A tyrosine on a strand of the target gives this binding site its character: an aromatic face with aspartates close by, so a binder here has to satisfy both greasy and charged neighbors. The target is a DUF4397 domain-containing protein from a Kiritimatiellia bacterium, DUF marking a domain of unknown function. The binder is a 70-residue minibinder. Every structure and every outcome below is a prediction model's reading of the interface, computed and not measured in a laboratory.

Target sequence: MNRLLLACFLLMAGFFLTGCDDDDIDHRPPEGQGAISLNNRTASDITVFVDSERQPAVEAFSDRSYDREPGTYRLVLDENGGDRYYSGDVDVVADRLTVVDIGVESFDFNDFDIAIFQRTP
Starting design: NDIEIEPSEERPGWLKVRLKKSSQKKVAISIELYLLKEKKDYDVDSEGDYYILYAKEEDYDDIIKIIEAN

Predicted complex (target, then binder):
């Protein structure tokens, strides 16, 4: 068996496994509400503000959801112990999770890498 | 200087606030949260080692108070 072929297979399998973890947030908002669901993929705790109001932080390598009425909210993320900071609007839709995937930017280690998408609980 | 405020060349009637990332993140966030809570127009950006905040000139005194409080 060629070791090069085995290494390629393991890399492809690892890629598929890591791509699926974002959909495993297990949270259900109250009927008629949605949630802002933060998935913190960084080694830092993150202080969270929604419409200028401080919320419970999201711990390193953890997720946390914040139930809200449908609408647009300003999300501010403040990295604890570092220089990263994000500010942007998120839309909350009834009976959906607005997932905010928080990573480290591959081309600038001083920025968060933010991906936002919606899904059903 | 870790914090610089000047009239914006890009947006007449606006201020450009430059805040050094390594030392002034909390000040940058404090200014944004104030402006957001007071429902003021603003924008944020990043340029190299600085956070950039655009605010209206009428909000200058309130921004200075926040800077002096930190």
């Amino acid at each position: 068996m060629n070791r090069l072929l085995l290494a390629c297979f393991l890399l492809m399998a690892g890629f598929f496994l890591t791509g699926c973890d974002d959909d495993d947030i297990d949270h259900r908002p109250p009927e008629g509400q949605g949630a802002i669901s933060l998935n913190n993929r960084t080694a830092s705790d993150i202080t969270v503000f929604v419409d200028s109001e401080r919320q419970p932080a999201v711990e390193a390598f953890s997720d946390r959801s914040y139930d809200r009425e449908p609408g647009t909210y300003r999300l501010v993320l403040d990295e604890n112990g570092g220089d990263r900071y994000y500010s942007g609007d998120v839309d909350v839709v009834a009976d959906r999770l607005t997932v905010v995937d928080i990573g480290v930017e591959s081309f600038d280690f001083n920025d968060f890498d933010i991906a936002i998408f919606q899904r059903t609980p | 200087n870790d914090i610089e405020i000047e009239p914006s060349e890009e947006r007449p009637g606006w201020l450009k606030v430059r805040l050094k990332k390594s030392s002034q993140k909390k000040v940058a966030i404090s200014i944004e949260l104030y402006l957001l809570k007071e429902k003021k127009d603003y924008d944020v950006d990043s340029e190299g080692d600085y956070y950039i905040l655009y605010a209206k000139e009428e909000d200058y005194d309130d921004i200075i108070k926040i800077i002096e409080a930190n």

That tyrosine is target Tyr85. In the starting model, binder Lys25, Ile29 and Tyr51 pack against it, and binder Glu32 hydrogen-bonds to it. Most of the binder's contacts come from its first helix. Lys25 and Lys26 form salt bridges with target Asp78, Glu32 pairs with target Arg74, and Leu33 and Leu36 cover a patch around target Phe49, Asp51 and Ser52. Just before the helix, loop residue Lys21 forms a salt bridge with target Asp111. This is the first working design, and each step below is compared with the working design of its moment.

The first step is Lys26 to Tyr. Lys26, on the first helix, forms a salt bridge with target Asp78. Following this substitution, how does the binder compare with the working design in its predicted binding to the target?

Result: It is predicted to bind worse. Tyr26 makes no lasting contact with the target in the model. Tyrosine has no positive charge to offer an aspartate, which probably accounts for the loss. Lys26 stays.

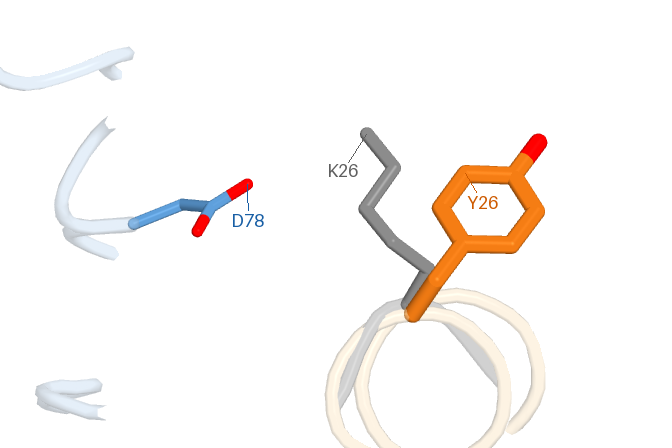
Lys26 to Tyr beside target Asp78, with the old side chain in gray, the new one in orange and the target's residue in blue. Throughout, dashed lines are the polar contacts of just the one model drawn; a bond that most other predictions lack is treated as absent in the text.

The next step makes two substitutions on the helix, Glu32 to Arg and Leu36 to Phe. Glu32 forms a salt bridge with target Arg74 and hydrogen-bonds to target Tyr85 and Ser87; Leu36 packs against target Asp51, Ser52 and Arg74. What does the pair do to the modelled strength of the complex?

Result: It weakens it greatly, by prediction. The model no longer settles on a trustworthy placement, so no new contacts can be read. Arg32 would set a positive charge near target Arg74, a likely source of repulsion, but the two changes come together and their shares can't be separated. Both are dropped.

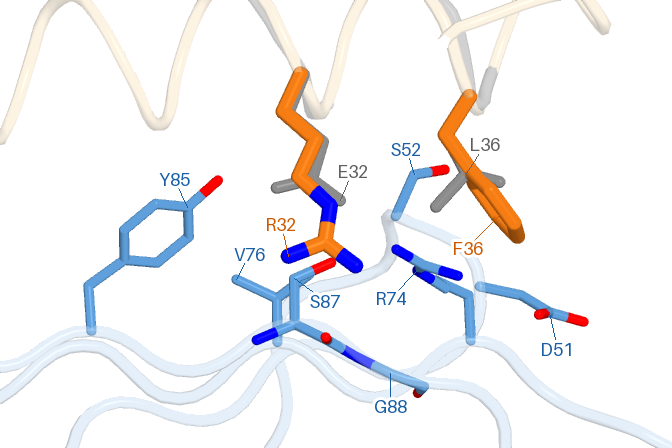
Glu32 to Arg and Leu36 to Phe, laid onto the earlier design's pose, near target Asp51, Ser52, Arg74, Tyr85 and Ser87.

Now Lys25 to Leu. Lys25 does several jobs at once: a salt bridge with target Asp78, side-chain hydrogen bonds to the backbone of target Glu79 and Gly82, and packing against target Asp83 and Tyr85. Evaluate the substitution: a better binder, a worse one, or an equivalent?

Result: A far worse binder, according to the prediction. The pose becomes too uncertain to interpret. Leucine can pack, but it can neither carry charge nor hydrogen-bond through its side chain, and that probably matters among these acidic neighbors. Lys25 remains.

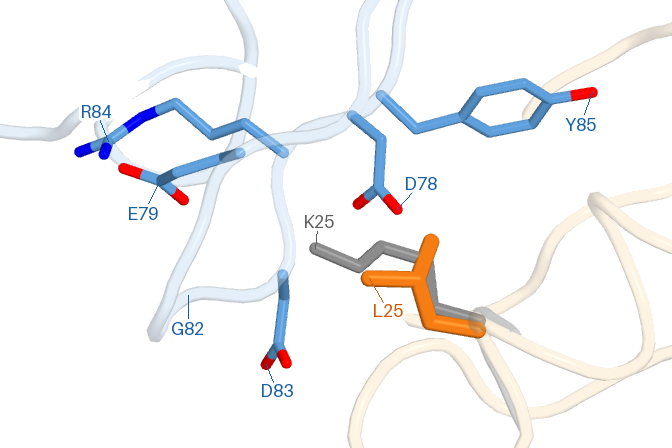
Lys25 to Leu, laid onto the earlier design's pose, near target Asp78, Glu79, Gly82, Asp83 and Tyr85.

This step combines Lys26 to Tyr with Leu33 to Asn. Lys26 holds its salt bridge with target Asp78, while Leu33, also on the helix, packs against target Phe49 and Ser52. Does the pair compromise predicted binding relative to the working design?

Result: Yes, it is predicted to compromise it. Tyr26 again finds no stable partner, and Asn33 keeps target Ser52 but loses target Phe49. Leu36 also gives up its contact with target Asp51. A polar asparagine is probably a poor match for a phenylalanine, though Lys26 to Tyr is already predicted to be harmful alone, so the added cost of Asn33 is unclear. Neither change is kept.

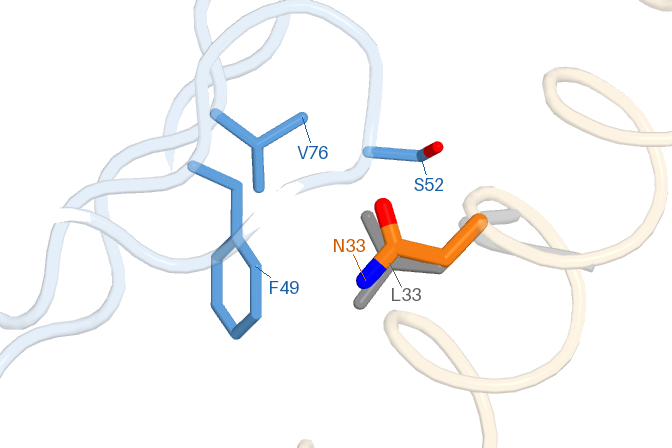
Leu33 to Asn near target Phe49, Ser52 and Val76.

Next, Glu32 to Ala, which removes the side chain that bridges to target Arg74 and hydrogen-bonds to target Tyr85 and Ser87. Does this strengthen how the binder is expected to hold onto the target?

Result: No, predicted binding gets much weaker. The model gives no placement firm enough to list contacts for Ala32. Alanine has neither charge nor a side-chain hydrogen-bonding group, so the likely reason is that nothing replaces what the glutamate did. Glu32 stays.

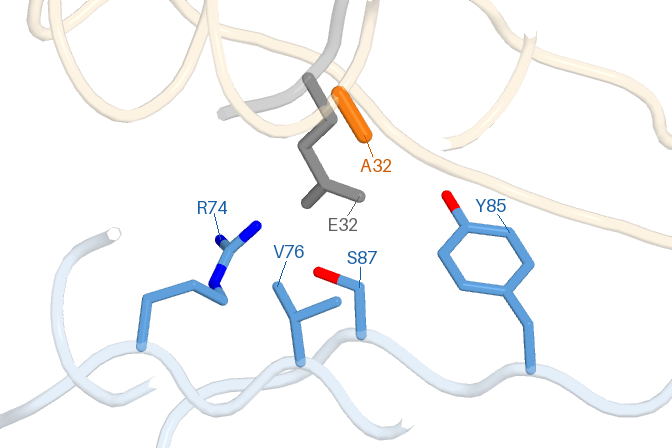
Glu32 to Ala near target Arg74, Val76, Tyr85 and Ser87.

The same position is changed again, this time Glu32 to Asp. The glutamate's contacts are the ones just described: target Arg74, Tyr85 and Ser87. Following this substitution, how does the binder compare with the working design in its predicted binding?

Result: It is predicted to bind far better. Asp32 keeps the hydrogen bonds to target Tyr85 and Ser87 and also packs on Tyr85, though its salt bridge with target Arg74 is gone. Elsewhere, Lys21 adds a salt bridge with target Asp108, Ala28 packs on target Tyr85, and Tyr42 hydrogen-bonds to target Arg74. Aspartate keeps the negative charge on a shorter side chain, which may simply fit better here. Asp32 is carried forward in the new working design.

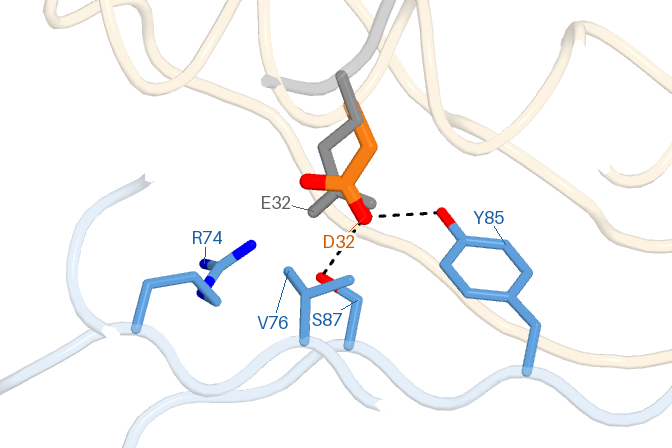
Glu32 to Asp near target Arg74, Val76, Tyr85 and Ser87.

Asp32 to Ser follows. Asp32 hydrogen-bonds to target Tyr85 and Ser87 and packs on Tyr85. What does the substitution do to the modelled strength of the complex?

Result: It weakens it severely, by prediction, and the pose can't be relied on. Serine is small and can still hydrogen-bond, but it lacks the negative charge, so the charge itself probably matters. Asp32 stays.

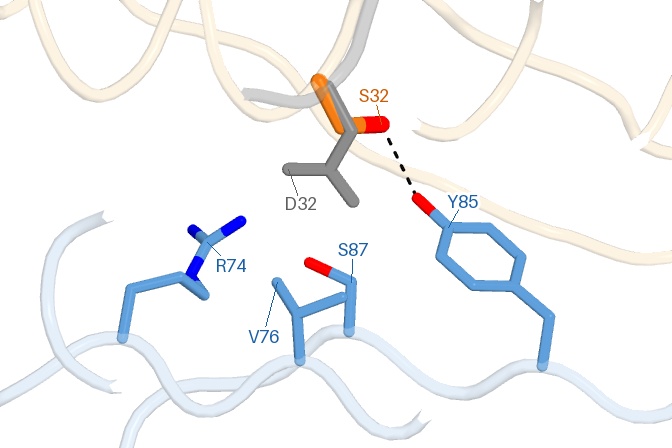
Asp32 to Ser near target Arg74, Val76, Tyr85 and Ser87.

Two substitutions come next, Leu36 to Ile on the helix and Tyr51 to Trp on the fourth strand. Leu36 packs against target Asp51, Ser52 and Arg74. Tyr51 packs on target Tyr85 and hydrogen-bonds to the backbone of target Asp83. Evaluate the pair: better binder, worse binder, or equivalent?

Result: A better binder, the model predicts. Ile36 keeps all three of Leu36's contacts. Trp51 still packs on target Tyr85 but loses the hydrogen bond, and Tyr42 no longer packs on target Arg74. The listed contacts don't show a clear gain; tryptophan's larger aromatic surface beside a tyrosine is one possible reason, but neither change is isolated. Both are carried forward, so the working design now has Asp32, Ile36 and Trp51.

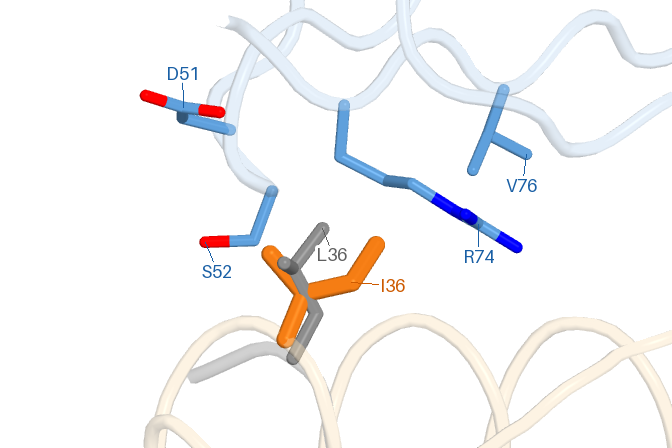
Leu36 to Ile near target Asp51, Ser52, Arg74 and Val76.

This step changes Ala28 to Trp and Asp32 to Tyr, one helical turn apart. Ala28 packs on target Tyr85; Asp32 packs there too and hydrogen-bonds to target Tyr85 and Ser87. Does the pair compromise predicted binding relative to the working design?

Result: Yes, and by a large margin in the prediction. No dependable pose emerges. Two bulky aromatic residues replace two small ones and a charge disappears, so crowding and the missing acid are both plausible causes. Neither change is kept.

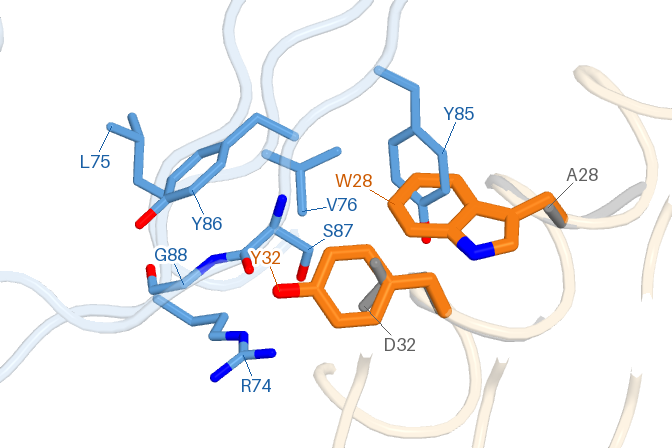
Ala28 to Trp and Asp32 to Tyr, laid onto the earlier design's pose, near target Arg74, Tyr85 and Ser87.

Next come Ala28 to Gly and Lys37 to Leu, both on the helix. Ala28 packs on target Tyr85, while Lys37 only grazes target Ser52. Does the pair strengthen the expected hold on the target?

Result: No, predicted binding gets much weaker. Gly28 has little left to offer target Tyr85, Leu37 touches target Ser52 as lightly as the lysine did, and Tyr42 gains packing on target Arg74. Glycine also tends to loosen helices, which may contribute, but the two changes aren't separated. Ala28 and Lys37 stay.

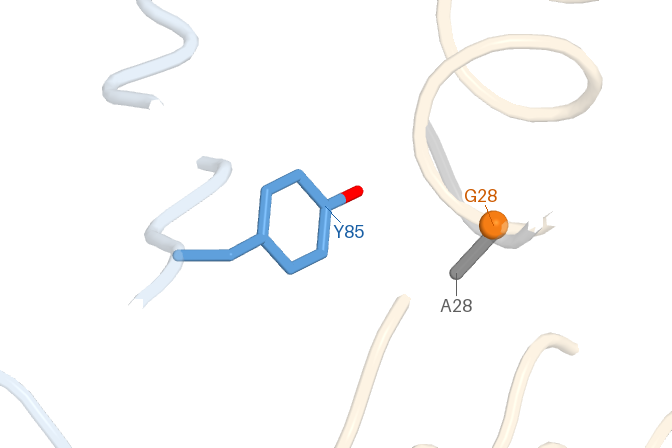
Ala28 to Gly near target Tyr85.

Now Ile29 to Phe together with Leu33 to Trp. Ile29 packs against target Asp78 and Tyr85; Leu33 packs against target Phe49, Ser52 and Val76. Following these substitutions, how does the binder compare with the working design in predicted binding?

Result: It is predicted to bind far worse, with no pose clear enough to read. Both new side chains are larger than the ones they replace, so the likely trouble is lack of room, though which one is to blame is unknown. Both originals remain.

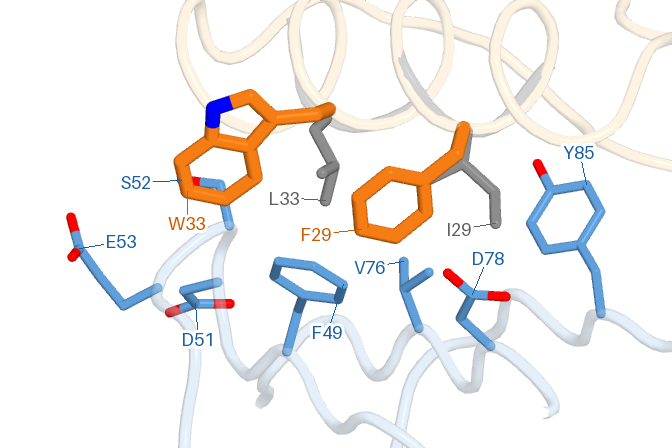
Ile29 to Phe and Leu33 to Trp, laid onto the earlier design's pose, near target Phe49, Ser52, Val76, Asp78 and Tyr85.

Asp32 to Glu is the next step. Asp32 hydrogen-bonds to target Tyr85 and Ser87 and packs on Tyr85. What does the substitution do to the modelled strength of the complex?

Result: It weakens it greatly, by prediction. Glu32 hydrogen-bonds to the same two residues and even forms a salt bridge with target Arg74. Lys25 gains a hydrogen bond to the backbone of target Arg84, while Ala28 loses target Tyr85 and Val44 loses target Ser87. The extra salt bridge evidently doesn't decide the ranking; the longer side chain may disturb the packing nearby. Asp32 stays.

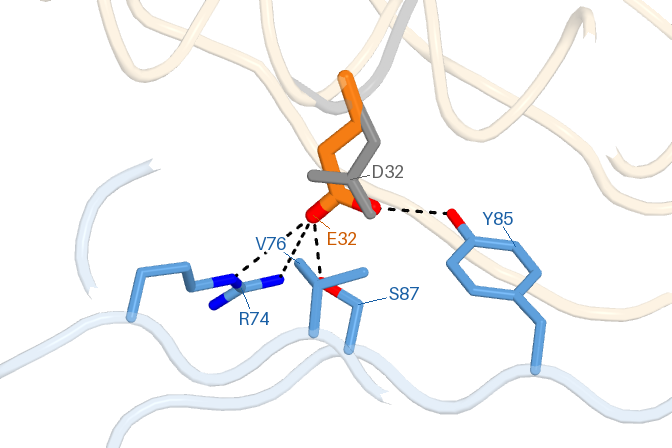
Asp32 to Glu near target Arg74, Val76, Tyr85 and Ser87.

This step pairs Lys21 to Arg with Leu33 to Lys. Lys21 forms a salt bridge with target Asp111, and Leu33 packs against target Phe49, Ser52 and Val76. Evaluate the pair: better, worse, or equivalent?

Result: A far worse binder, as predicted, and the model can't place it with confidence. Arg21 keeps the positive charge, so the charged Lys33 beside greasy target residues looks the likelier problem, but the pair leaves this unproven. Lys21 and Leu33 stay.

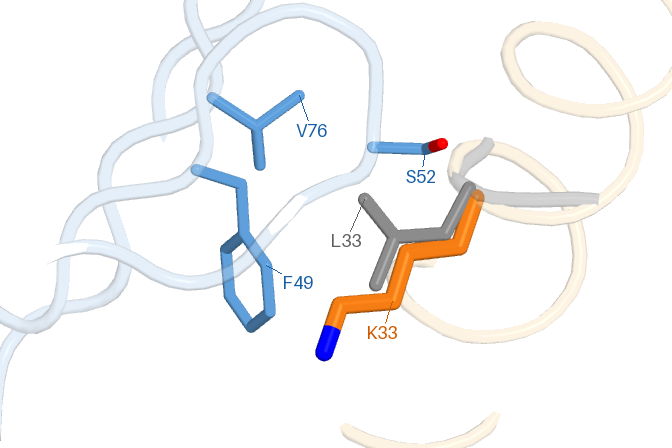
Leu33 to Lys, laid onto the earlier design's pose, near target Phe49, Ser52 and Val76.

Next, Ser22 to Glu in the loop and Leu33 to Phe on the helix. Ser22 makes only marginal contact with target Asp83; Leu33 packs against target Phe49, Ser52 and Val76. Does the pair compromise predicted binding?

Result: Yes, the prediction has it binding worse. Phe33 keeps all of Leu33's contacts, and Glu22 stays marginal. Lys25 gains a hydrogen bond to the backbone of target Arg84, Tyr42 packs on target Arg74 and Trp51 on target Arg84, but Asp32 stops packing on target Tyr85. A negative Glu22 near target Asp83 may be unfavorable, yet the contacts don't settle the cause. Neither change is kept.

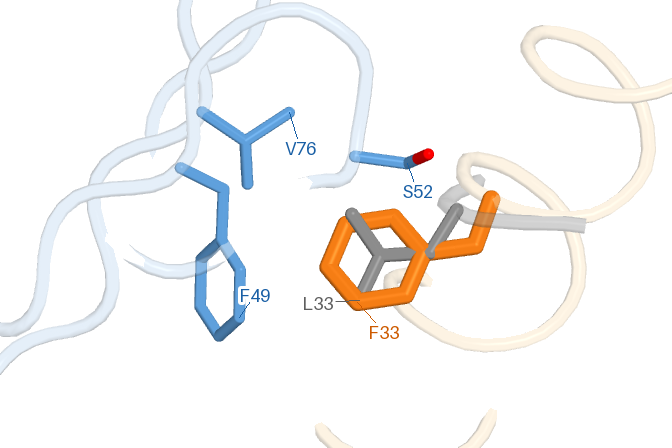
Leu33 to Phe near target Phe49, Ser52 and Val76.

Lys25 to Tyr follows. Lys25 still has its salt bridge with target Asp78, its hydrogen bonds to the backbone of target Glu79 and Gly82, and its packing on target Asp83 and Tyr85. Does the substitution strengthen the expected hold on the target?

Result: No, predicted binding gets much weaker, and the pose is too doubtful to describe. Tyrosine can pack and hydrogen-bond but has no positive charge, which is probably what this acidic corner misses. Lys25 stays.

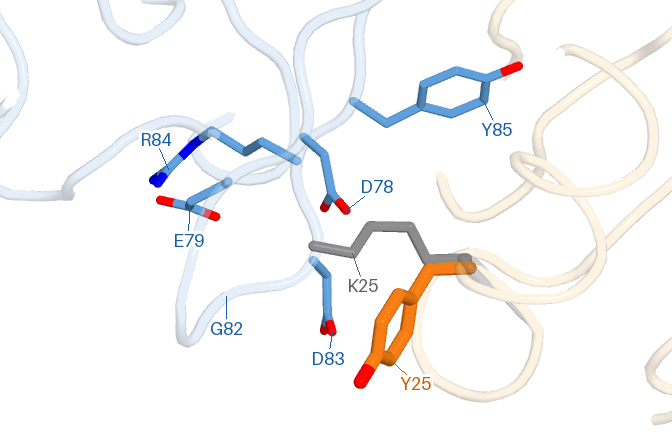
Lys25 to Tyr, laid onto the earlier design's pose, near target Asp78, Glu79, Gly82, Asp83 and Tyr85.

Now Leu33 to Gln, on its own. Leu33 packs against target Phe49, Ser52 and Val76. Following this substitution, how does the binder compare with the working design in predicted binding?

Result: It is predicted to bind far worse. Gln33 still packs on target Phe49 and Ser52 but loses target Val76. Lys37 gains packing on target Ser52, and Tyr42 on target Arg74, without rescuing the ranking. A polar side chain is likely a poor partner for this greasy patch. Leu33 stays.

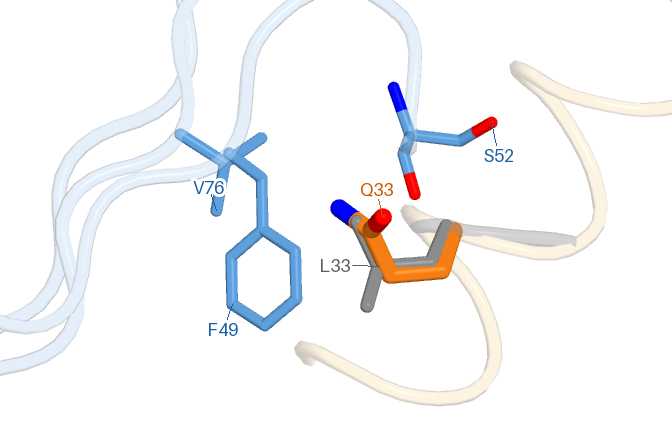
Leu33 to Gln near target Phe49, Ser52 and Val76.

Ala28 to Leu is next. Ala28 packs on target Tyr85. What does the substitution do to the modelled strength of the complex?

Result: Nothing notable, by prediction. Leu28 also packs on target Tyr85, and Lys25 gains a hydrogen bond to the backbone of target Arg84, but Asp32 loses its packing on Tyr85 and Val44 its contact with target Ser87. Gains and losses may roughly cancel. The working design keeps Ala28.

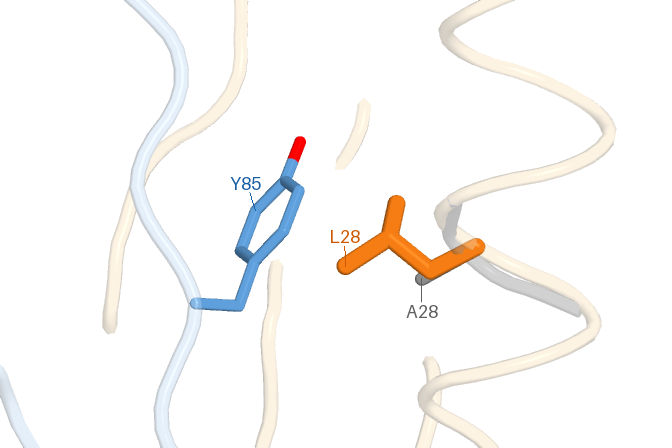
Ala28 to Leu near target Tyr85.

The next step is Ile29 to Val. Ile29 packs against target Asp78 and Tyr85. Evaluate it: better binder, worse binder, or equivalent?

Result: Equivalent, or nearly so, in the prediction. Val29 keeps target Tyr85 and loses target Asp78. Valine is slightly smaller but just as greasy, which probably explains the small effect. Ile29 stays.

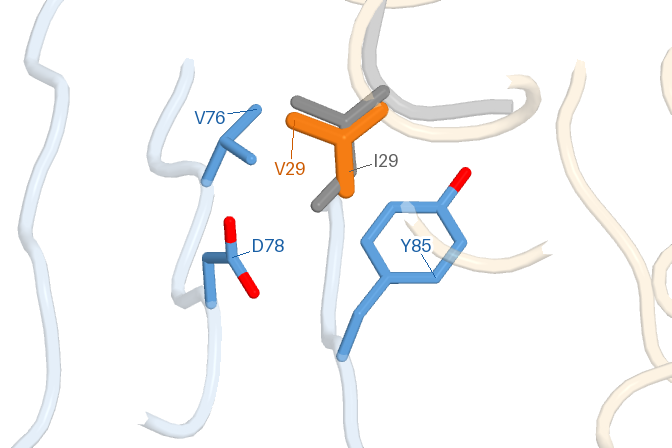
Ile29 to Val near target Val76, Asp78 and Tyr85.

Which design stands at the end? The one with Asp32, Ile36 and Trp51, predicted to bind far better than the starting design.

Final design: NDIEIEPSEERPGWLKVRLKKSSQKKVAISIDLYLIKEKKDYDVDSEGDYWILYAKEEDYDDIIKIIEAN

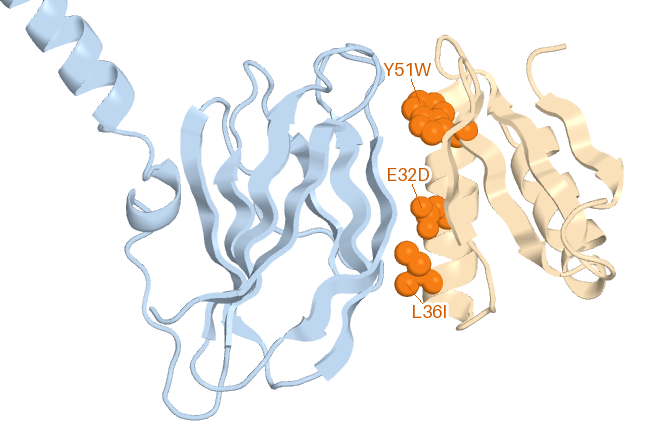
The whole final complex, with the target in pale blue, the binder in pale orange, and the side chains that differ from the start shown as orange spheres.

What does this target want from a binder? The predictions favor a lysine at position 25, facing target Asp78 and the backbone nearby; leucine and tyrosine each fail there alone. Lysine is also favored at 26, where tyrosine costs binding. Position 32 wants a short acid near target Tyr85 and Ser87: glutamate, alanine and serine all rank far behind aspartate, even though glutamate adds a salt bridge.

Position 33 favors leucine against target Phe49, Ser52 and Val76. Glutamine alone is much worse, and asparagine, lysine, phenylalanine and tryptophan appear only in losing pairs. Around target Tyr85, position 28 accepts alanine or leucine and position 29 isoleucine or valine, while glycine or tryptophan at 28 and phenylalanine at 29 lose in combinations that leave their own effects open. Isoleucine at 36 and tryptophan at 51 are favored as a pair, with the credit unassigned.

In short, the predictions favor keeping positive charge toward the target's aspartates, a compact acid beside target Tyr85 and a greasy side chain over target Phe49. They advise against giving up those charges, putting polar groups on the greasy patch, or trusting one added salt bridge to signal a better binder.